Client: The target is prolyl aminopeptidase from Chloroflexota.

Target sequence: MANPSKPRDEFVEVNDLKLHYREWGDSRSRHALLMLHGYASTSEMWTDVATDLAREFRVIALDMRGYGQSDRAEDMDYTRATQLEDLEAFVDAVGLRSLTLVGHSMGGALAICYAAEHPEVVTALVVVEAAPEVLRSGIEGVRRLLLTGDGFDSVDAAVEAFRAYQPYASTEQLERRVHSVLKMNEDGRLVWDFDEAFRDPQIRPPEPDPGQRRLSDLWDSADRVQCPTMIIRGQDTDMLTPEAIQRLHRRIAGSRVSLIEDAGHHVPTDQPASLALNIREFLQSIAAI

Starting minibinder: QEPVVPEFDFAEYLREFAQEFIDSYREYRRENGGNDDGFRDFAREFLRRNDEEAGVDDDDDDDDDDADRAEIAYLLRLAKAYGLIDADDDDAR

The predicted pose of the binder on its target:
Amino acid sequence: MANPSKPRDEFVEVNDLKLHYREWGDSRSRHALLMLHGYASTSEMWTDVATDLAREFRVIALDMRGYGQSDRAEDMDYTRATQLEDLEAFVDAVGLRSLTLVGHSMGGALAICYAAEHPEVVTALVVVEAAPEVLRSGIEGVRRLLLTGDGFDSVDAAVEAFRAYQPYASTEQLERRVHSVLKMNEDGRLVWDFDEAFRDPQIRPPEPDPGQRRLSDLWDSADRVQCPTMIIRGQDTDMLTPEAIQRLHRRIAGSRVSLIEDAGHHVPTDQPASLALNIREFLQSIAAI
Amino acid sequence: QEPVVPEFDFAEYLREFAQEFIDSYREYRRENGGNDDGFRDFAREFLRRNDEEAGVDDDDDDDDDDADRAEIAYLLRLAKAYGLIDADDDDAR
Repeated sequence: MANPSKPRDEFVEVNDLKLHYREWGDSRSRHALLMLHGYASTSEMWTDVATDLAREFRVIALDMRGYGQSDRAEDMDYTRATQLEDLEAFVDAVGLRSLTLVGHSMGGALAICYAAEHPEVVTALVVVEAAPEVLRSGIEGVRRLLLTGDGFDSVDAAVEAFRAYQPYASTEQLERRVHSVLKMNEDGRLVWDFDEAFRDPQIRPPEPDPGQRRLSDLWDSADRVQCPTMIIRGQDTDMLTPEAIQRLHRRIAGSRVSLIEDAGHHVPTDQPASLALNIREFLQSIAAI
Repeated sequence: QEPVVPEFDFAEYLREFAQEFIDSYREYRRENGGNDDGFRDFAREFLRRNDEEAGVDDDDDDDDDDADRAEIAYLLRLAKAYGLIDADDDDAR
């Protein structure tokens, strides 16, 4: 029997891209916890949470287009509408018909959109450190990290740079992040291993095709979420206001809010055990109905 | 009141940030006769104003000089890529 604490690396073709995902647990289960990473991250951010939950659940962590081991898009289209099309094709290609959808930050916004559009597939939604509005000062922190990284001389240097943005993360977690989001270039320096479109402002997405989907305002998407929903905020978040979370809570009918102590924006790595427990208890509470 | 923005594509944010910088520097150059000697001082002030508008704390300047250098180097590469500074000019100030 496969070790449930060790993921399998899997690939699937969707929308002319090869997408990578990591999978824990029994692949024959039709219900899966599908985990979506945030900006400048990969499926690796879910490793500790997924390892815990895999004792009970099939867990899938996707690398979205342009990130991790997934293909970069030749047309450099990384819009949310296109990410949503990828997610739809991914769910179909893997044969998932029943999902708990878990999204962090950018992945949380995508999760809201998908749950609003697919109420028959998404049986529960977990929104981790995401809301339709964010602090501008938090975005400036992301910009500084991405734009000042012309490369790092060593893993240790990269870890120290990332520590400023994830002060609750362990050195081991930061090392795993470094290895997942950076690569060694020809000069022996560690540089970002994602599409240049994410940090090159001269690169623009292609013009929309005439029939291309146009997404609703994310607040309007929240109104249309029908499944049980848990909204998770880190106590020390630098990205969200209490007001944004309260507004999201009012817009998603019947949702609940959970605060995770000793965690900032990066809850899945700051407090993975607490996040896993919150997810487990949430799912148990809705199954008892 | 800390400023908030709609959640959006970060690449779109970067395009807006870059365009604001480029437009501001183009005007600076026009006012200074096309002279790039003040680029580094201009870039540093641009970054400081951007942080203030974003609600980032304005502490003493002595705590992140290396981060400022990296950002200014990025802004120089941006100005070269947009044709405002000659790509062969090693001596951008």

Consultant: All structures and binding effects discussed here are predicted by computation, not measured in a laboratory.

Client: Round one is R15K+N50S. Binder R15 lies against target P201 and R204 and hydrogen-bonds to the I203 backbone, while binder N50 hydrogen-bonds to target R136 and E140. What happens?

Consultant: The pair is predicted to weaken binding. K15 loses the backbone bond, and S50 reaches only E140. Both shorter side chains give up a hydrogen bond, so either could be responsible.

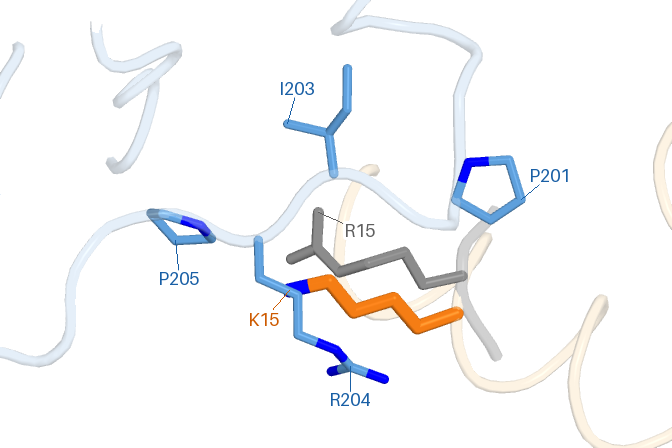
R15K near target P201, I203, R204 and P205, with the old side chain gray, the new one orange and target residues blue. Dashes in these pictures mark polar contacts in a single prediction; some don't hold up in repeat predictions, and the text doesn't count them.

Client: What about A70T+E71K? In the binder's third helix, A70 grazes target T148, and E71 forms salt bridges with target R143 and R144.

Consultant: Predicted affinity is far lower, and no reliable bound arrangement emerges. Placing a positive lysine beside arginines probably turns attraction into repulsion, though A70T may contribute.

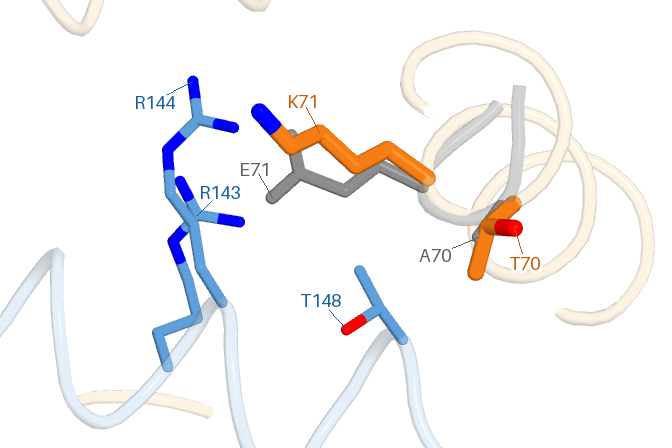
E71K and A70T overlaid on the earlier design's pose, with target R143, R144 and T148.

Client: Round three is P3E+E71A. Besides removing that glutamate, it changes binder P3, a loop residue whose backbone hydrogen-bonds to target R136's.

Consultant: This is predicted to be harmful. E3 keeps the backbone bond and adds a salt bridge to R136, while A71 only touches target L147. The new charge pair apparently cannot make up for those lost.

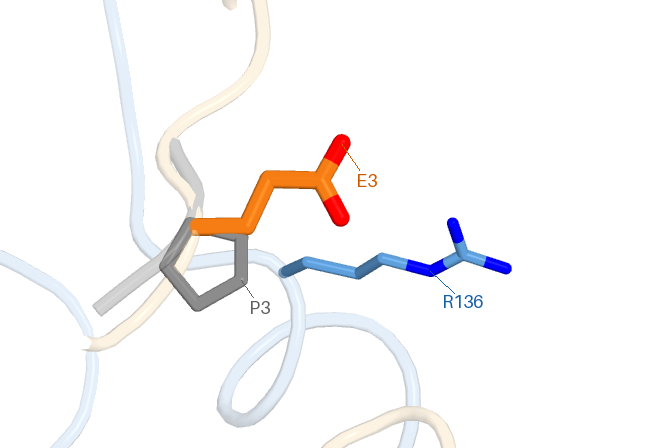
P3E beside target R136.

Client: And Y13I+E71Q? Binder Y13, in the first helix, rests against target I139 and R143 and hydrogen-bonds to E140. E71 still bridges the arginines.

Consultant: Predicted affinity is lower. I13 retains only I139. Q71 hydrogen-bonds to R143 and touches R144, but has no charge. Every replacement of E71 so far accompanies a loss, suggesting that its charge matters, although none is tested alone.

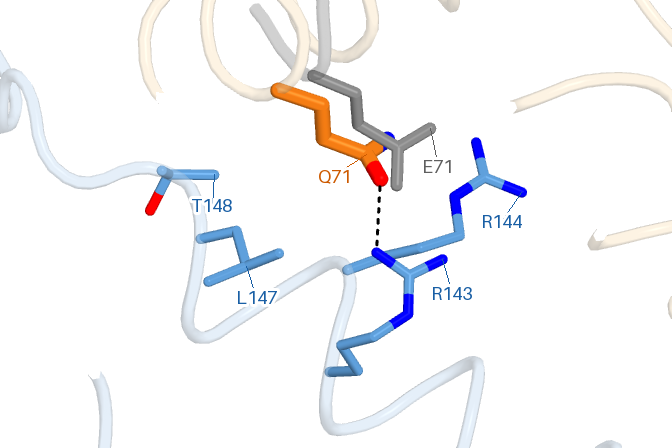
E71Q with target R143, R144, L147 and T148.

Client: Round five tries N50Y+A81Y. Binder N50 bonds to target R136 and E140, and binder A81 only brushes target Q202.

Consultant: Together they are predicted to weaken binding. Y81 gains a hydrogen bond to Q202, but Y50 lies against E140 without asparagine's hydrogen bonds. That loss may outweigh the gain.

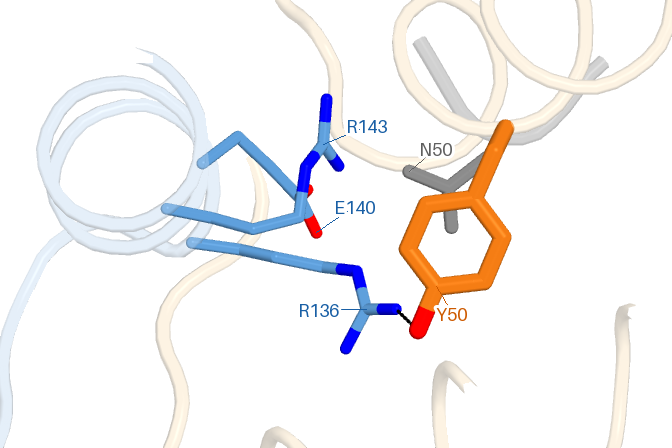
N50Y with target R136, E140 and R143.

Client: How does F17H+A54V fare? Binder F17 leans on target R143. Binder A54, in the second helix, sits against target R136 and makes a backbone hydrogen bond with S137.

Consultant: It is predicted to be very harmful, leaving no dependable model of the complex. Branched valine may crowd a close backbone approach, or histidine may be a poorer partner for arginine than phenylalanine is.

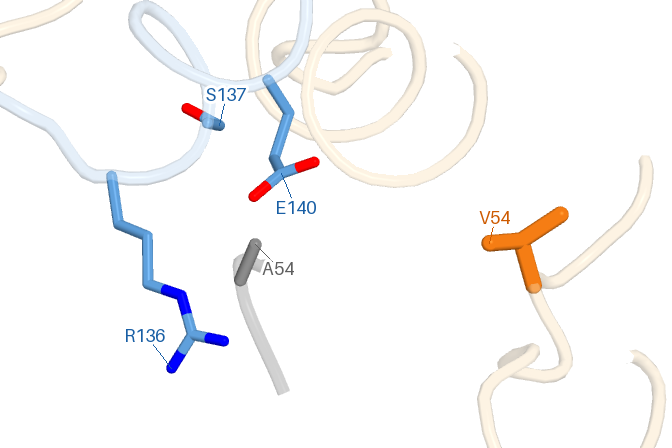
A54V overlaid on the earlier design's pose, with target R136, S137 and E140.

Client: Round seven is V5I+E53L. Binder V5 bonds to the backbone of target V134 and touches R136, which binder E53 scarcely reaches.

Consultant: The pair is predicted to be harmless, with no real gain, so the starting design remains the incumbent. I5 preserves valine's contacts and L53 stays peripheral. A backbone bond can plausibly survive such a conservative substitution.

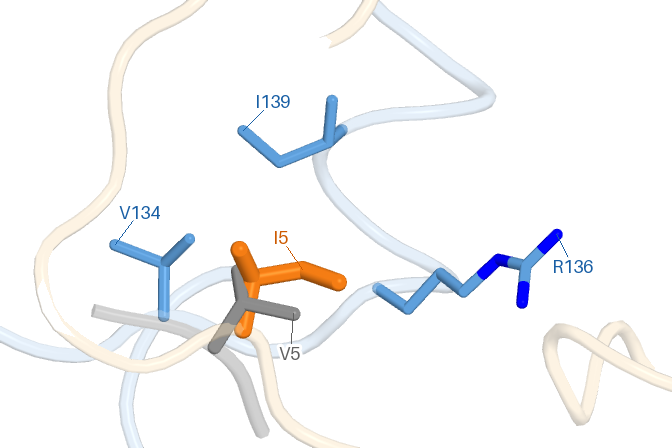
V5I with target V134, R136 and I139.

Client: Next is N50W+Y74F. Binder N50 has its bonds to target R136 and E140, and binder Y74 contacts target L147.

Consultant: This is predicted to strengthen binding, and it becomes the incumbent. W50 both lies against E140 and hydrogen-bonds to it, whereas serine offered only the bond and tyrosine only the contact. F74 touches target P201 as well as L147, perhaps suiting these nonpolar residues better without a hydroxyl. Either substitution could supply the gain.

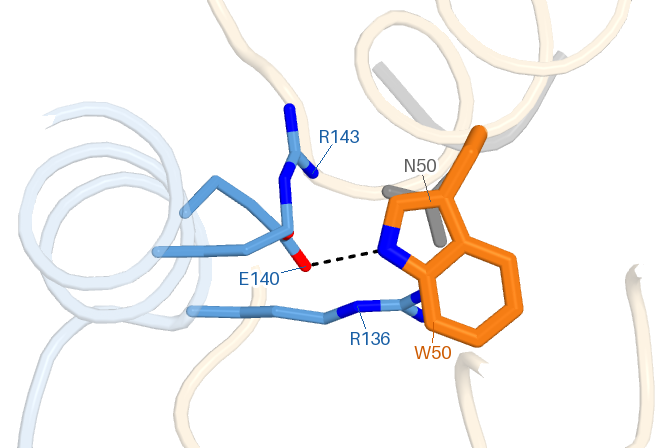
N50W with target R136, E140 and R143.

Client: On that incumbent, round nine makes L14Y+A70H. Binder L14 meets target R199 and P201, and binder A70 lightly touches target L147 and T148.

Consultant: Predicted affinity is lower. Y14 reaches L147, F198 and R199 but leaves P201, and H70 meets T148. Binder Y13 also loses its close fit against target E140 and R143, so the added bulk may disturb the first helix.

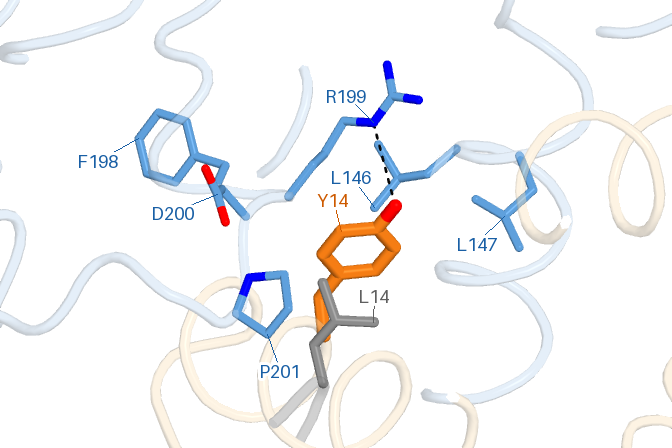
L14Y with target L146, L147, F198, R199, D200 and P201.

Client: What of P3K+A81F? Binder P3 has its backbone bond to target R136, and binder A81 is just within reach of target Q202.

Consultant: Predicted affinity is essentially unchanged, and the incumbent stays. K3 keeps the backbone bond, as glutamate did, so that bond seems indifferent to the side chain. F81 settles against Q202 without evident benefit.

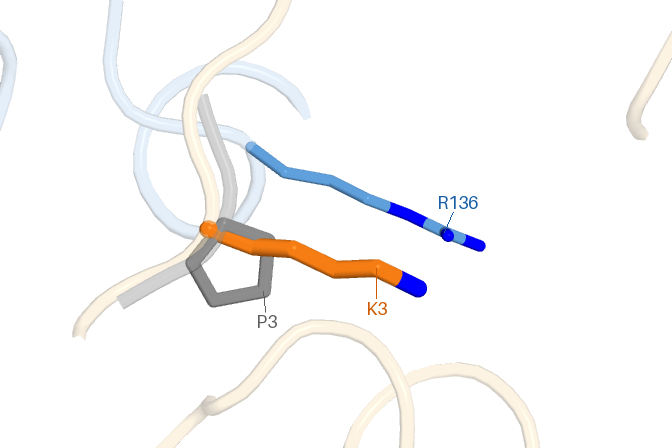
P3K beside target R136.

Client: Round eleven is F8M+F10L. Binder F8 skims target Y39 and R80. Binder F10, in the first helix, nestles among target Y39, I139, V142, R143 and L146.

Consultant: These are predicted to be harmless but no improvement, so neither is kept. M8 makes no lasting contact, while L10 holds Y39, V142 and L146. This largely nonpolar patch apparently does not require an aromatic ring.

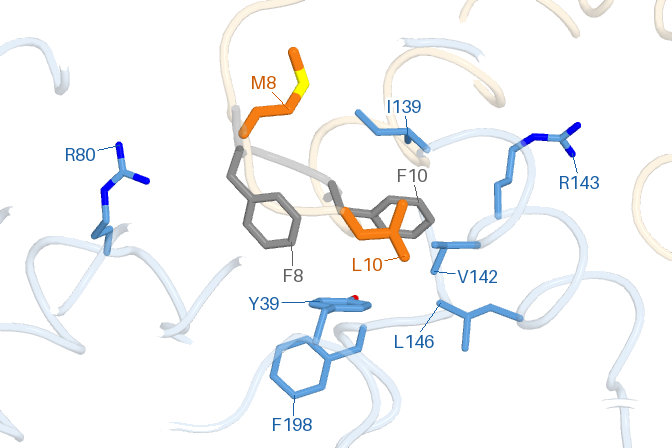
F10L and F8M with target Y39, R80, I139, V142, R143, L146 and F198.

Client: And F10Y+W50F? Binder F10 occupies that same patch, and binder W50 touches and hydrogen-bonds to target E140.

Consultant: The combination is predicted to weaken binding. Y10 loses I139, and F50 still touches E140 but cannot donate a hydrogen bond. The missing bond, or a hydroxyl in nonpolar surroundings, could explain it.

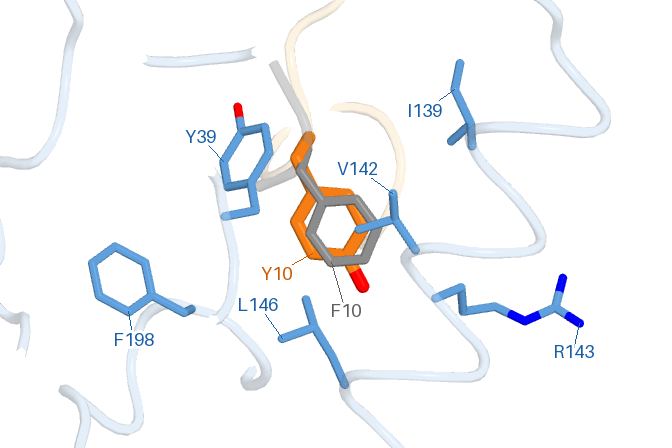
F10Y with target Y39, I139, V142, R143, L146 and F198.

Client: Round thirteen is F10P+D51L. Binder F10 again starts in its patch. Binder D51 forms salt bridges with target R143 and R144 but lies near the like-charged E140.

Consultant: This is predicted to be helpful, giving a new incumbent. P10 keeps Y39, I139 and V142, and binder F8 gains contact with target V134 and I139. Proline often suits the start of a helix and may leave room for F8. L51 rests against E140, giving up the salt bridges but probably relieving repulsion. Their separate contributions are unknown.

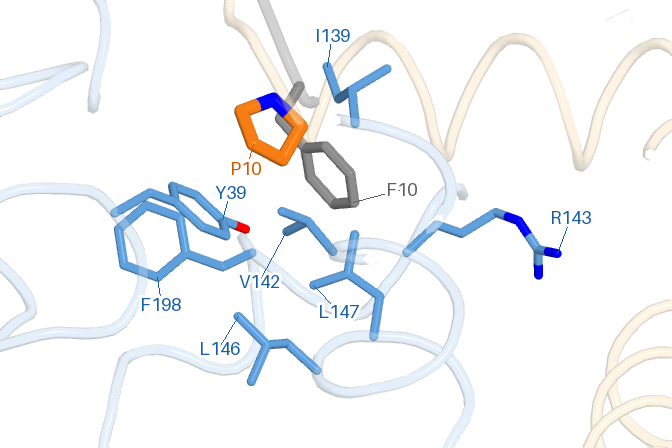
F10P with target Y39, I139, V142, R143, L146, L147 and F198.

Client: What about L14K+A81L? Binder L14 now contacts target R143, L147, R199 and P201, while binder A81 still grazes target Q202.

Consultant: Predicted affinity is much lower, with no trustworthy bound structure. Lysine would bring positive charge between arginines and disrupt a nonpolar contact. It is the likelier cause, since position 81 tolerated phenylalanine earlier, but the substitutions are not separated.

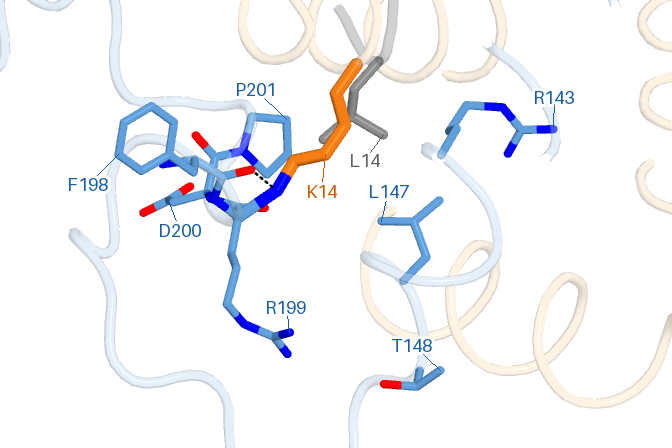
L14K with target R143, L147, T148, F198, R199, D200 and P201.

Client: Which design is best overall?

Consultant: The round thirteen design, carrying F10P+N50W+D51L+Y74F. It is predicted to bind more strongly than the start, and its interface is modelled with confidence.

Final sequence: QEPVVPEFDPAEYLREFAQEFIDSYREYRRENGGNDDGFRDFAREFLRRWLEEAGVDDDDDDDDDDADRAEIAFLLRLAKAYGLIDADDDDAR

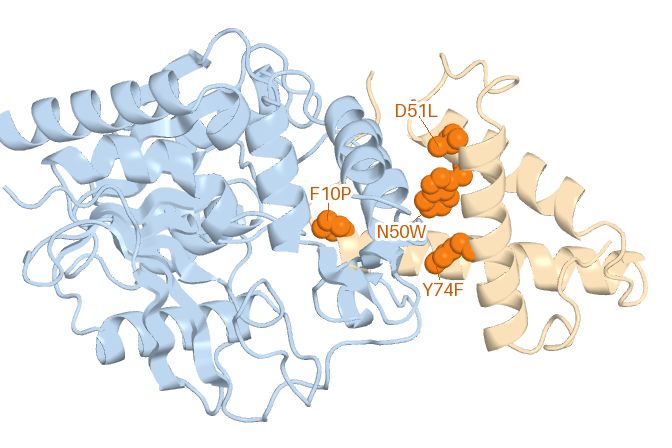
The whole final complex, with the target pale blue, the binder pale orange and side chains that differ from the start as orange spheres.

Client: What does this target want from a binder?

Consultant: The predictions favor backbone pairing from binder positions 3 and 5 to target R136 and V134, with some freedom in those side chains. They favor nonpolar residues at 8 and 10, best seen as F8 and P10, against target Y39, I139 and V142. Around target E140, the best design uses binder Y13 and W50 as aromatic hydrogen-bond donors, with uncharged L51 and small A54 alongside.

Target R143 and R144 appear to want the negative charge of binder E71, with binder F17 against R143. Binder L14 and F74 give nonpolar cover to target P201, and binder R15 reaches the I203 backbone.

Since every substitution comes paired, the cautions are inferences. The predictions argue against lysine at 14 or 71, a neutral residue at 71, tyrosine at 10 or 14, and added bulk at 54. Enlarging residue 81 to reach target Q202 brings no predicted gain.